# Nanobody variants against adenylate kinase isoenzyme 5-like

Target, adenylate kinase isoenzyme 5-like from Amniota: MVDTGETFDTGSDYEDQGDDQFNVFGEDTVGGFMEDLRKYKIIFMIGGPGSGKGTQCRKLVEKYGLTHLSTGELLRRELASGSERSKVISDVMDRGDPAPSGIILELLREAMVASLSNTQGFLIDGYPREVKQGEEFGRRIGGPHLVICMDCSADTMTNRLLRRSQSGPGADDTPKAIAKRLEAYYRVSIPVIAYYEPKTRLHKINAEGTPEEVFLQLCAAMDSIF

Starting nanobody, numbered sequentially along the chain: QVQLVESGGGVVQPGRSLRLSCAASGSDFNRYIMGWYRQAPGKQRELVASIFKFPDITNYADSVKGRFTISRDNSKNTMYLQMNSLKPEDTAVYYCYAKEPGGSVGYPRPEKIYWGQGTQVTVSS

Backbone model:
Amino acid sequence: MVDTGETFDTGSDYEDQGDDQFNVFGEDTVGGFMEDLRKYKIIFMIGGPGSGKGTQCRKLVEKYGLTHLSTGELLRRELASGSERSKVISDVMDRGDPAPSGIILELLREAMVASLSNTQGFLIDGYPREVKQGEEFGRRIGGPHLVICMDCSADTMTNRLLRRSQSGPGADDTPKAIAKRLEAYYRVSIPVIAYYEPKTRLHKINAEGTPEEVFLQLCAAMDSIF
Amino acid sequence: QVQLVESGGGVVQPGRSLRLSCAASGSDFNRYIMGWYRQAPGKQRELVASIFKFPDITNYADSVKGRFTISRDNSKNTMYLQMNSLKPEDTAVYYCYAKEPGGSVGYPRPEKIYWGQGTQVTVSS
Repeated sequence: MVDTGETFDTGSDYEDQGDDQFNVFGEDTVGGFMEDLRKYKIIFMIGGPGSGKGTQCRKLVEKYGLTHLSTGELLRRELASGSERSKVISDVMDRGDPAPSGIILELLREAMVASLSNTQGFLIDGYPREVKQGEEFGRRIGGPHLVICMDCSADTMTNRLLRRSQSGPGADDTPKAIAKRLEAYYRVSIPVIAYYEPKTRLHKINAEGTPEEVFLQLCAAMDSIF
Repeated sequence: QVQLVESGGGVVQPGRSLRLSCAASGSDFNRYIMGWYRQAPGKQRELVASIFKFPDITNYADSVKGRFTISRDNSKNTMYLQMNSLKPEDTAVYYCYAKEPGGSVGYPRPEKIYWGQGTQVTVSS
């Protein structure tokens, strides 16, 4: 499709410009895939640093044919692309601010649309980081159909992160840095979980066990919607 | 890793029907996008139909819409192509395929497409 601006999605047309409210069932541009997106299962993956989330996402991708979308990775790729958006993202992140929510949702939508011919569903990681983002995602895209919460104690996450630091230096290898990351994780995750718990299927997974034990629980949750 | 075996081909008169089957083994059937390609003599393979398990979506080439129906039976690890109102131009070797979907955006993986051996369909009087 043809577009006049950012070109993350090759062959797409820009848009962007039409408001979804006027054309709910078919966008004139790349957004014409909104109807198709609604057919796909969307899973949100919530878990703290050191919870094993990355390992489990890879296993789920392999078993269920999912497209794993990490907002951190999407931002990193956009920054490396040299796009006009990358300047906006770089300026905000250099100040220590979170990337603008509108840009994050745009990146997610573009990646989802680009994957439609080659995915059985979407596993979204690092989103939402606040209730408003979740509300906007549901309004603009739909879902989620499942929210997975990787539940393990702060002690477990701390110990896993400390063991990981033995393989090299890093900002997150000190107890103080780890505590700060965990505090930020809880501040983000508690309101988001509370928002979704009455609204959608949400599974709290005991992430204390081995990767295989955790994966079995995840498969049970996934099998509820696949 | 997945092995695909087609069956159900044959010689039929125009206007008649055939049902092709594709049995999968060796891997979890549910993780694949499945479908059919065909190849007439001297021509390139062309997509006939594809089916996703999740979502439950089917796609068809324009030349077969309304005449062919793709389906899958996950309990038998088998995909089917019901071919109605067959025409001489449907004559081809029909190949089932399975494609591994998904991945991570920052970590692309090579496309893996598995092919069956093919089954001949001949439509002639």

Every structure and binding outcome here comes from computation, and none from measurement.

## 1. R31->H and P55->N

Gain, loss or no change from the binder swaps R31->H and P55->N? A predicted loss against the starting design, which remains the baseline.

In CDR1, R31 grazes target E62, K63 and Q120, while P55 in CDR2 rests against target K39 and Y40. The variant cannot be placed reliably on the target. Losing proline's rigidity may loosen CDR2, but either swap could be responsible.

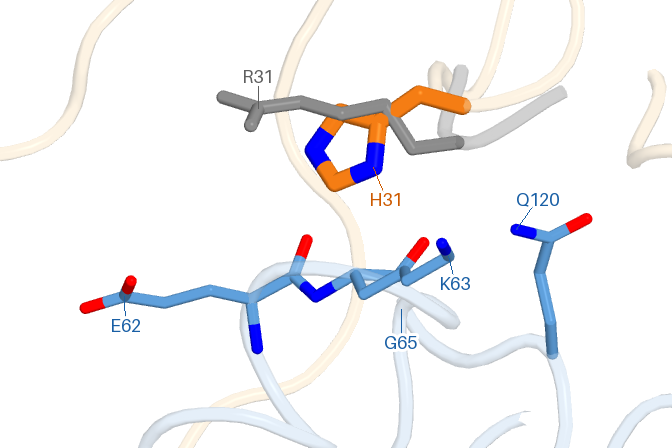
R31->H near target E62, K63 and Q120, with the old side chain gray, the new one orange and target residues blue. These views use one predicted model apiece and draw its polar contacts as dashes; only those that persist from model to model count as bonds in the text.

## 2. I33->T

Could you tell me whether I33->T improves predicted affinity? No, predicted affinity drops sharply, and the baseline stays.

I33 in CDR1 lies against target loop residue N118. With threonine, no dependable binding arrangement emerges. The smaller, more polar side chain probably fails to replace isoleucine's packing.

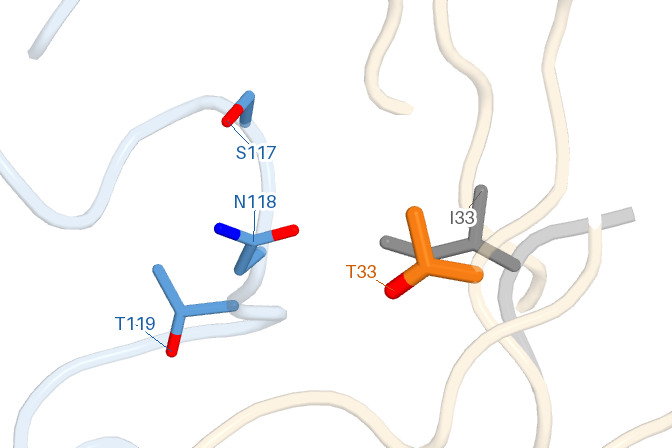
I33->T beside target S117, N118 and T119.

## 3. E100->V and G103->L

Do E100->V and G103->L strengthen the binder's modelled hold? No, it gets much weaker in the prediction, so neither is kept.

Both sit in CDR3. E100 only brushes target N118, whereas G103 hydrogen-bonds, backbone to backbone, with target L66 and H68 at the start of a strand. The variant's placement is uncertain. Leucine may crowd a close approach that glycine permits, though this pair cannot separate the two swaps.

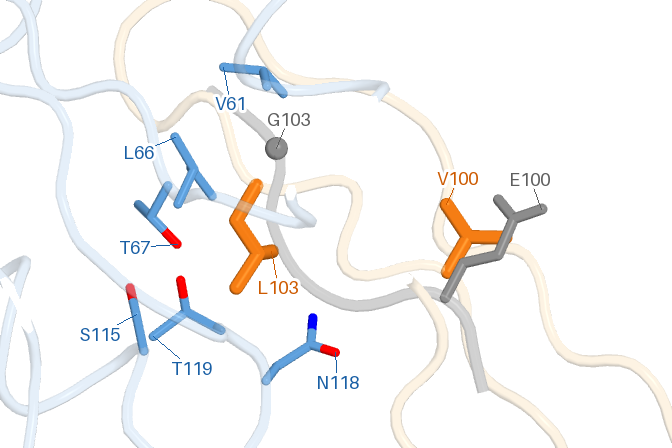
G103->L and E100->V with target V61, L66, T67 and N118.

## 4. I33->V, V105->P and G106->E

Can I order I33->V, V105->P and G106->E without expecting to lose binding? No, predicted binding falls steeply, and the baseline stands.

I33 meets target N118. In CDR3, V105 pairs its backbone with target H68 and leans on L74 and R77 of a target helix, while G106 skims target E73 and R77. No convincing complex results. Proline lacks a backbone NH and could disrupt the pairing, but the other swaps may share the blame.

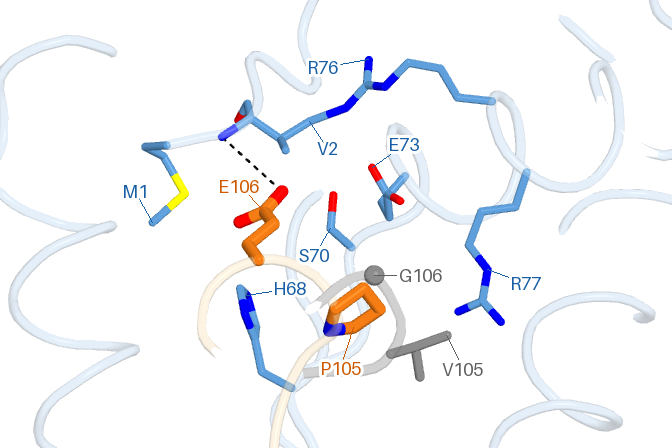
V105->P and G106->E near target H68, S70, E73 and R77.

## 5. Y107->I

Does Y107->I improve predicted binding, or is it a liability? Neither; it is computed to be about neutral, and the baseline keeps tyrosine.

Neither residue makes a lasting target contact from this CDR3 position, so the swap apparently gives up little and adds little.

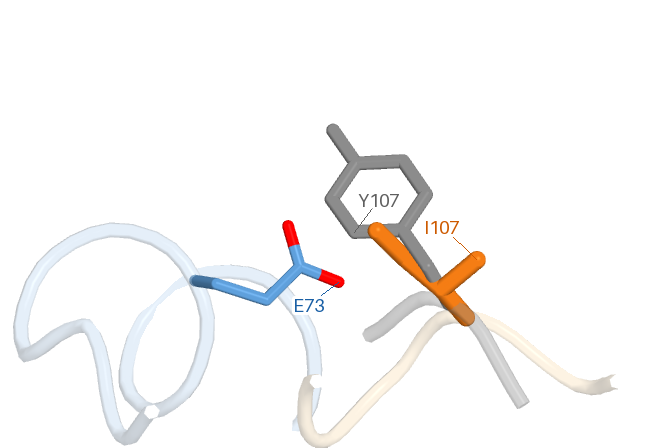
Y107->I with target E73.

## 6. Y107->S

Any predicted binding penalty from Y107->S? Essentially none is expected, and no bonus either. The baseline is unchanged.

Small, polar serine also finds no steady partner on the target. That two such different replacements are tolerated suggests the tyrosine contributes little here.

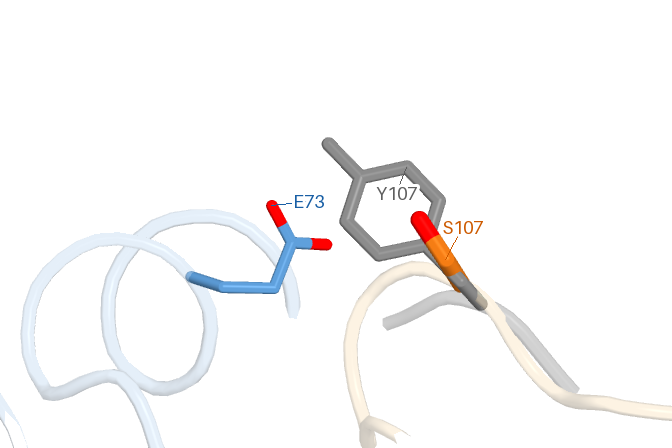
Y107->S with target E73.

## 7. F52->R

Gain, loss or no change from F52->R? A predicted gain, and this variant becomes the baseline.

F52 in CDR2 rests against target S117. Arginine instead hydrogen-bonds to target Y40 and to the backbone of target L116 and T119. Its long side chain, tipped with hydrogen-bond donors, seems better suited to these backbone carbonyls than a nonpolar ring. As the binder repositions, its R31 bonds to the backbone of target E62, while its I57 loses contact with target Y40.

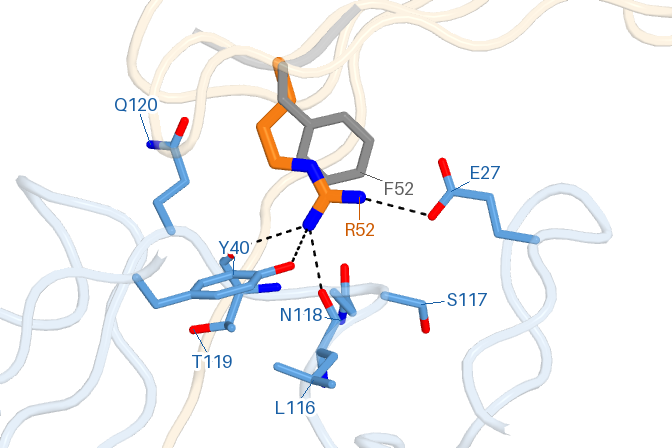
F52->R among target Y40, L116, S117 and T119, with the old binder laid onto the new pose.

## 8. G106->S

Would you tell me whether G106->S improves modelled affinity? No, predicted affinity is about steady, so the baseline keeps glycine.

Glycine grazes target E73 and R77, and serine touches target H68, S70 and E73 just as lightly. The binder moves, bringing its V105 against target E73 and its Y107 against target R58, but these added contacts yield no clear benefit.

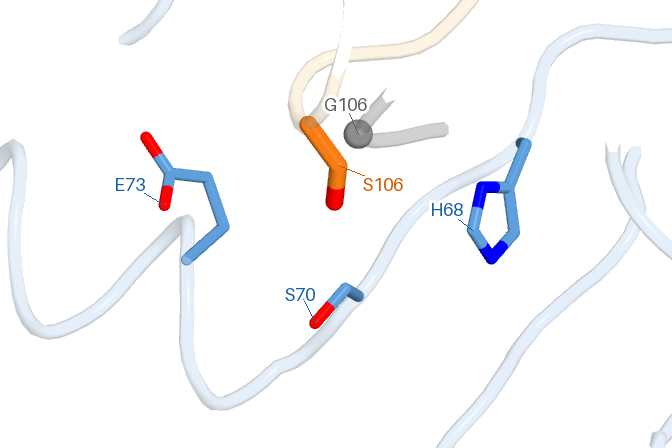
G106->S near target H68, S70 and E73, with the old binder superimposed on the new pose.

## 9. P101->G

Does P101->G strengthen the binder's computed grip? No, predicted binding gets weaker, and proline stays.

P101 in CDR3 nestles against target loop residues G65, T119 and Q120, whereas glycine only brushes target G65 and N118. The swap probably costs both packing and loop stiffness. The shifted binder gains contacts, from its L47, K53 and I57 to target F33, Q120 and Y40 respectively, but they do not compensate.

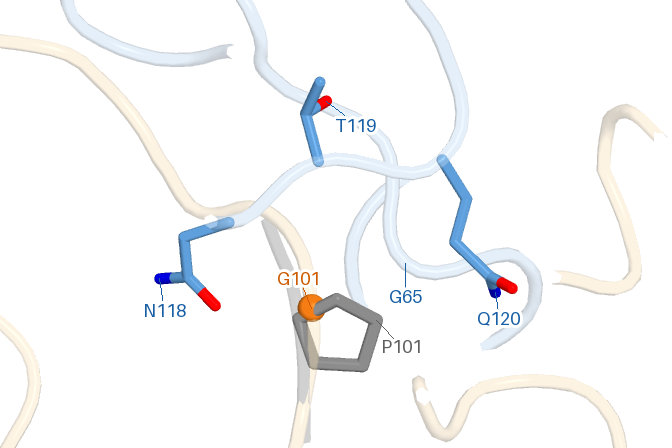
P101->G beside target G65, N118, T119 and Q120.

## 10. F54->Y, P55->V and G106->S

Can I order F54->Y, P55->V and G106->S without expecting to lose binding? Yes, binding is predicted to improve, and all three enter the baseline.

In CDR2, Y54 keeps phenylalanine's contacts with target Q120 and F226 and adds target Y64. V55 keeps proline's contacts with target K39 and Y40 and adds target Q120. Both now hydrogen-bond to that glutamine through their backbones, and S106 settles against target E73.

In the adjusted pose, binder Y32 and R52 also engage target Q120 and binder R31 meets target Y64, though binder P101 leaves target T119. A closer fit around the glutamine plausibly explains the gain. G106->S was neutral alone, which points toward the CDR2 pair without singling out either swap.

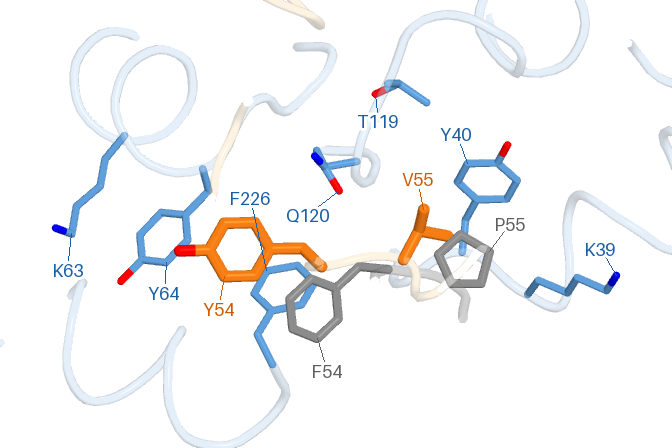
F54->Y and P55->V among target K39, Y40, Y64, Q120 and F226.

## 11. E111->Q

Does E111->Q improve modelled binding, or is it a liability? Neither; the prediction is roughly neutral, and the swap is not carried forward.

E111 in CDR3 has no stable target contact. Glutamine hydrogen-bonds to target N118, and a shift returns binder P101 to target T119. The new bond may merely replace one with water, though the contacts alone do not explain the flat result.

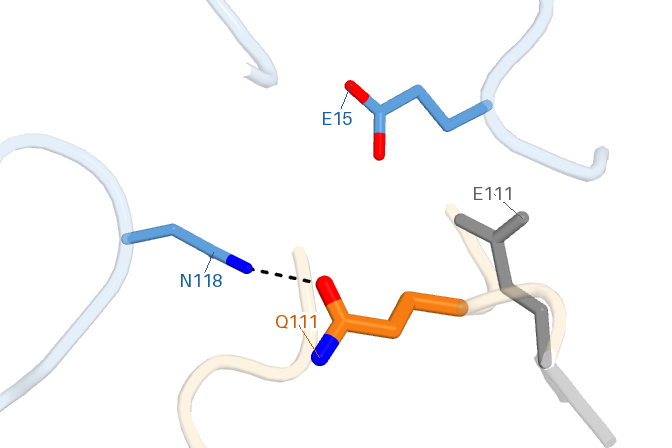
E111->Q with target E15 and N118.

## 12. G103->L

Any predicted binding penalty from G103->L alone? Yes, a penalty is expected, so the baseline retains glycine.

The backbone hydrogen bonds to target L66 and H68 disappear, leaving leucine in only glancing contact with that stretch. The binder shifts, and its S104 stops packing against target H68. New contacts from binder R52 to target S117 and binder K53 to target Q120 do not offset this. A bulky side chain seems to keep the two backbones apart.

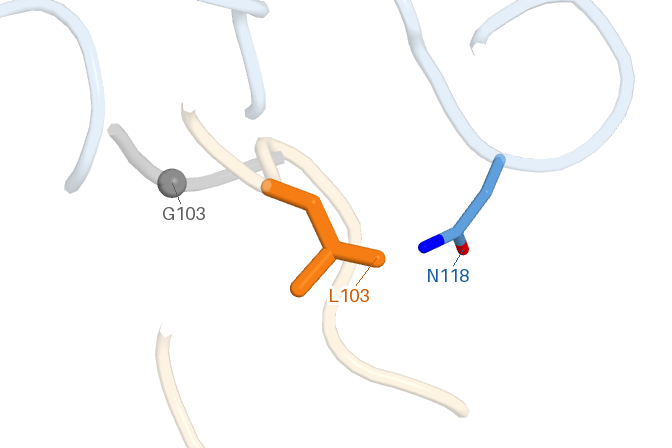
G103->L with target N118, the old binder overlaid on the new pose.

## 13. R31->E and G103->L

Gain, loss or no change from R31->E with G103->L? A large predicted loss, and both are discarded.

In this baseline, R31 lies along target helix residues E62, K63 and Y64, and hydrogen-bonds to target Q120 and the backbone of E62. G103 pairs with target L66 and H68. The variant has no trustworthy bound position. It fares worse than G103->L alone, suggesting that the charge reversal adds harm, perhaps through repulsion from target E62.

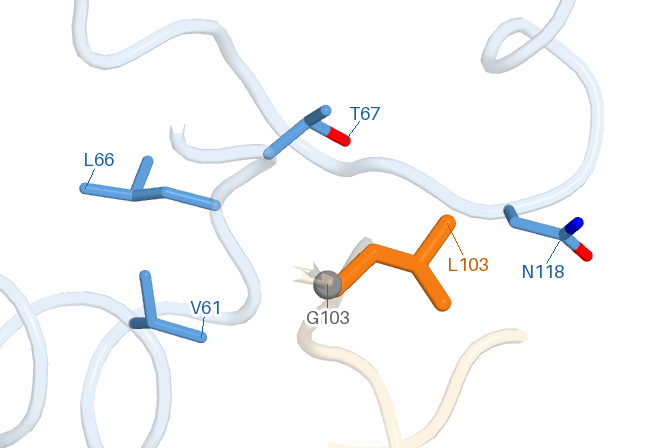
G103->L near target V61, L66, T67 and N118.

## 14. D28->N and Y107->W

Could you tell me whether D28->N and Y107->W improve computed affinity? Yes, predicted affinity improves, and both join the baseline.

In CDR1, D28 scarcely reaches target K63. Asparagine rests against it and hydrogen-bonds to the backbone of target E62 and K63, as its amide can donate where aspartate cannot. Y107 only grazes target R58, whereas tryptophan's broader ring covers target C57, R58 and V61 on the helix and H68 on the strand.

With the accompanying shift, binder P101 regains target T119 and binder S106 loses its packing against target E73. Both swaps look useful, but their contributions cannot be separated.

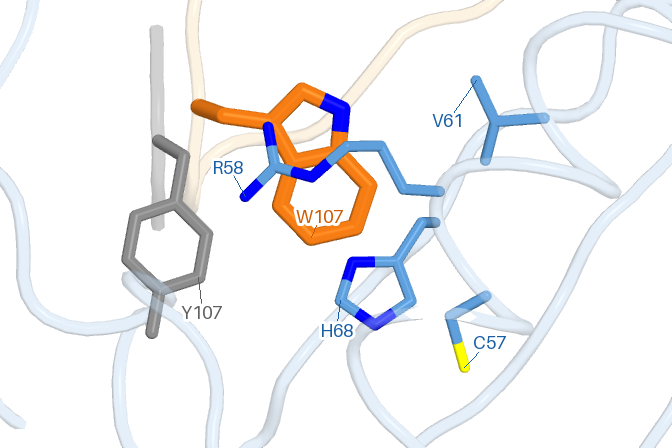
Y107->W against target C57, R58, V61 and H68.

## 15. V55->F

Does V55->F strengthen the binder's modelled hold? No, predicted binding gets far weaker, and valine stays.

V55 fits against target Y40 and Q120, with a backbone hydrogen bond to the latter. Phenylalanine loses that bond and the Y40 contact, lying instead against target K41, Q120, I225 and F226. The larger ring appears to displace the binder, whose N28 loses hold of target K63. New bonds from binder T58 and N59 to target K39, and contact between binder I33 and target T119, fail to make up for it.

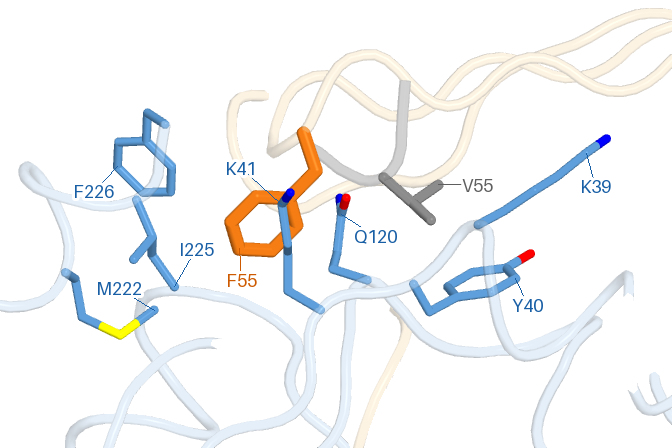
V55->F among target Y40, K41, Q120, I225 and F226.

## What this target wants from a binder

The best design is variant 14, predicted to bind far better than the start. It carries D28->N, F52->R, F54->Y, P55->V, G106->S and Y107->W.

Its sequence: QVQLVESGGGVVQPGRSLRLSCAASGSNFNRYIMGWYRQAPGKQRELVASIRKYVDITNYADSVKGRFTISRDNSKNTMYLQMNSLKPEDTAVYYCYAKEPGGSVSWPRPEKIYWGQGTQVTVSS

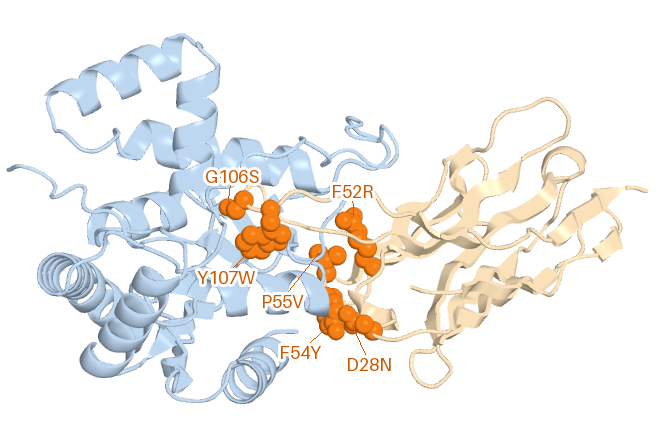
The whole final complex, with the target pale blue, the binder pale orange and side chains that differ from the start as orange spheres.

The predictions favor a CDR3 lying close along the target strand around H68. Rigid P101 supplies packing, G102 bonds to target N118, and G103 allows backbone pairing with target L66 and H68. Polar S104 bonds to that histidine, while nonpolar V105 and broad, aromatic W107 meet the neighboring target helices.

In CDR2, they favor a long hydrogen-bond donor, R52, with aromatic Y54 and compact V55 gathered around target Q120. In CDR1, they favor donors N28 and R31 facing the target backbone around E62, and hydrophobic I33 against target N118. Among the retained swaps, only F52->R shows a gain in isolation.

The predictions argue against bulk at binder positions 55 and 103, glycine at 101, threonine at 33 and, less certainly, negative charge at 31. They favor preserving the central backbone hydrogen bonds and packing, since extra contacts elsewhere often bring no benefit.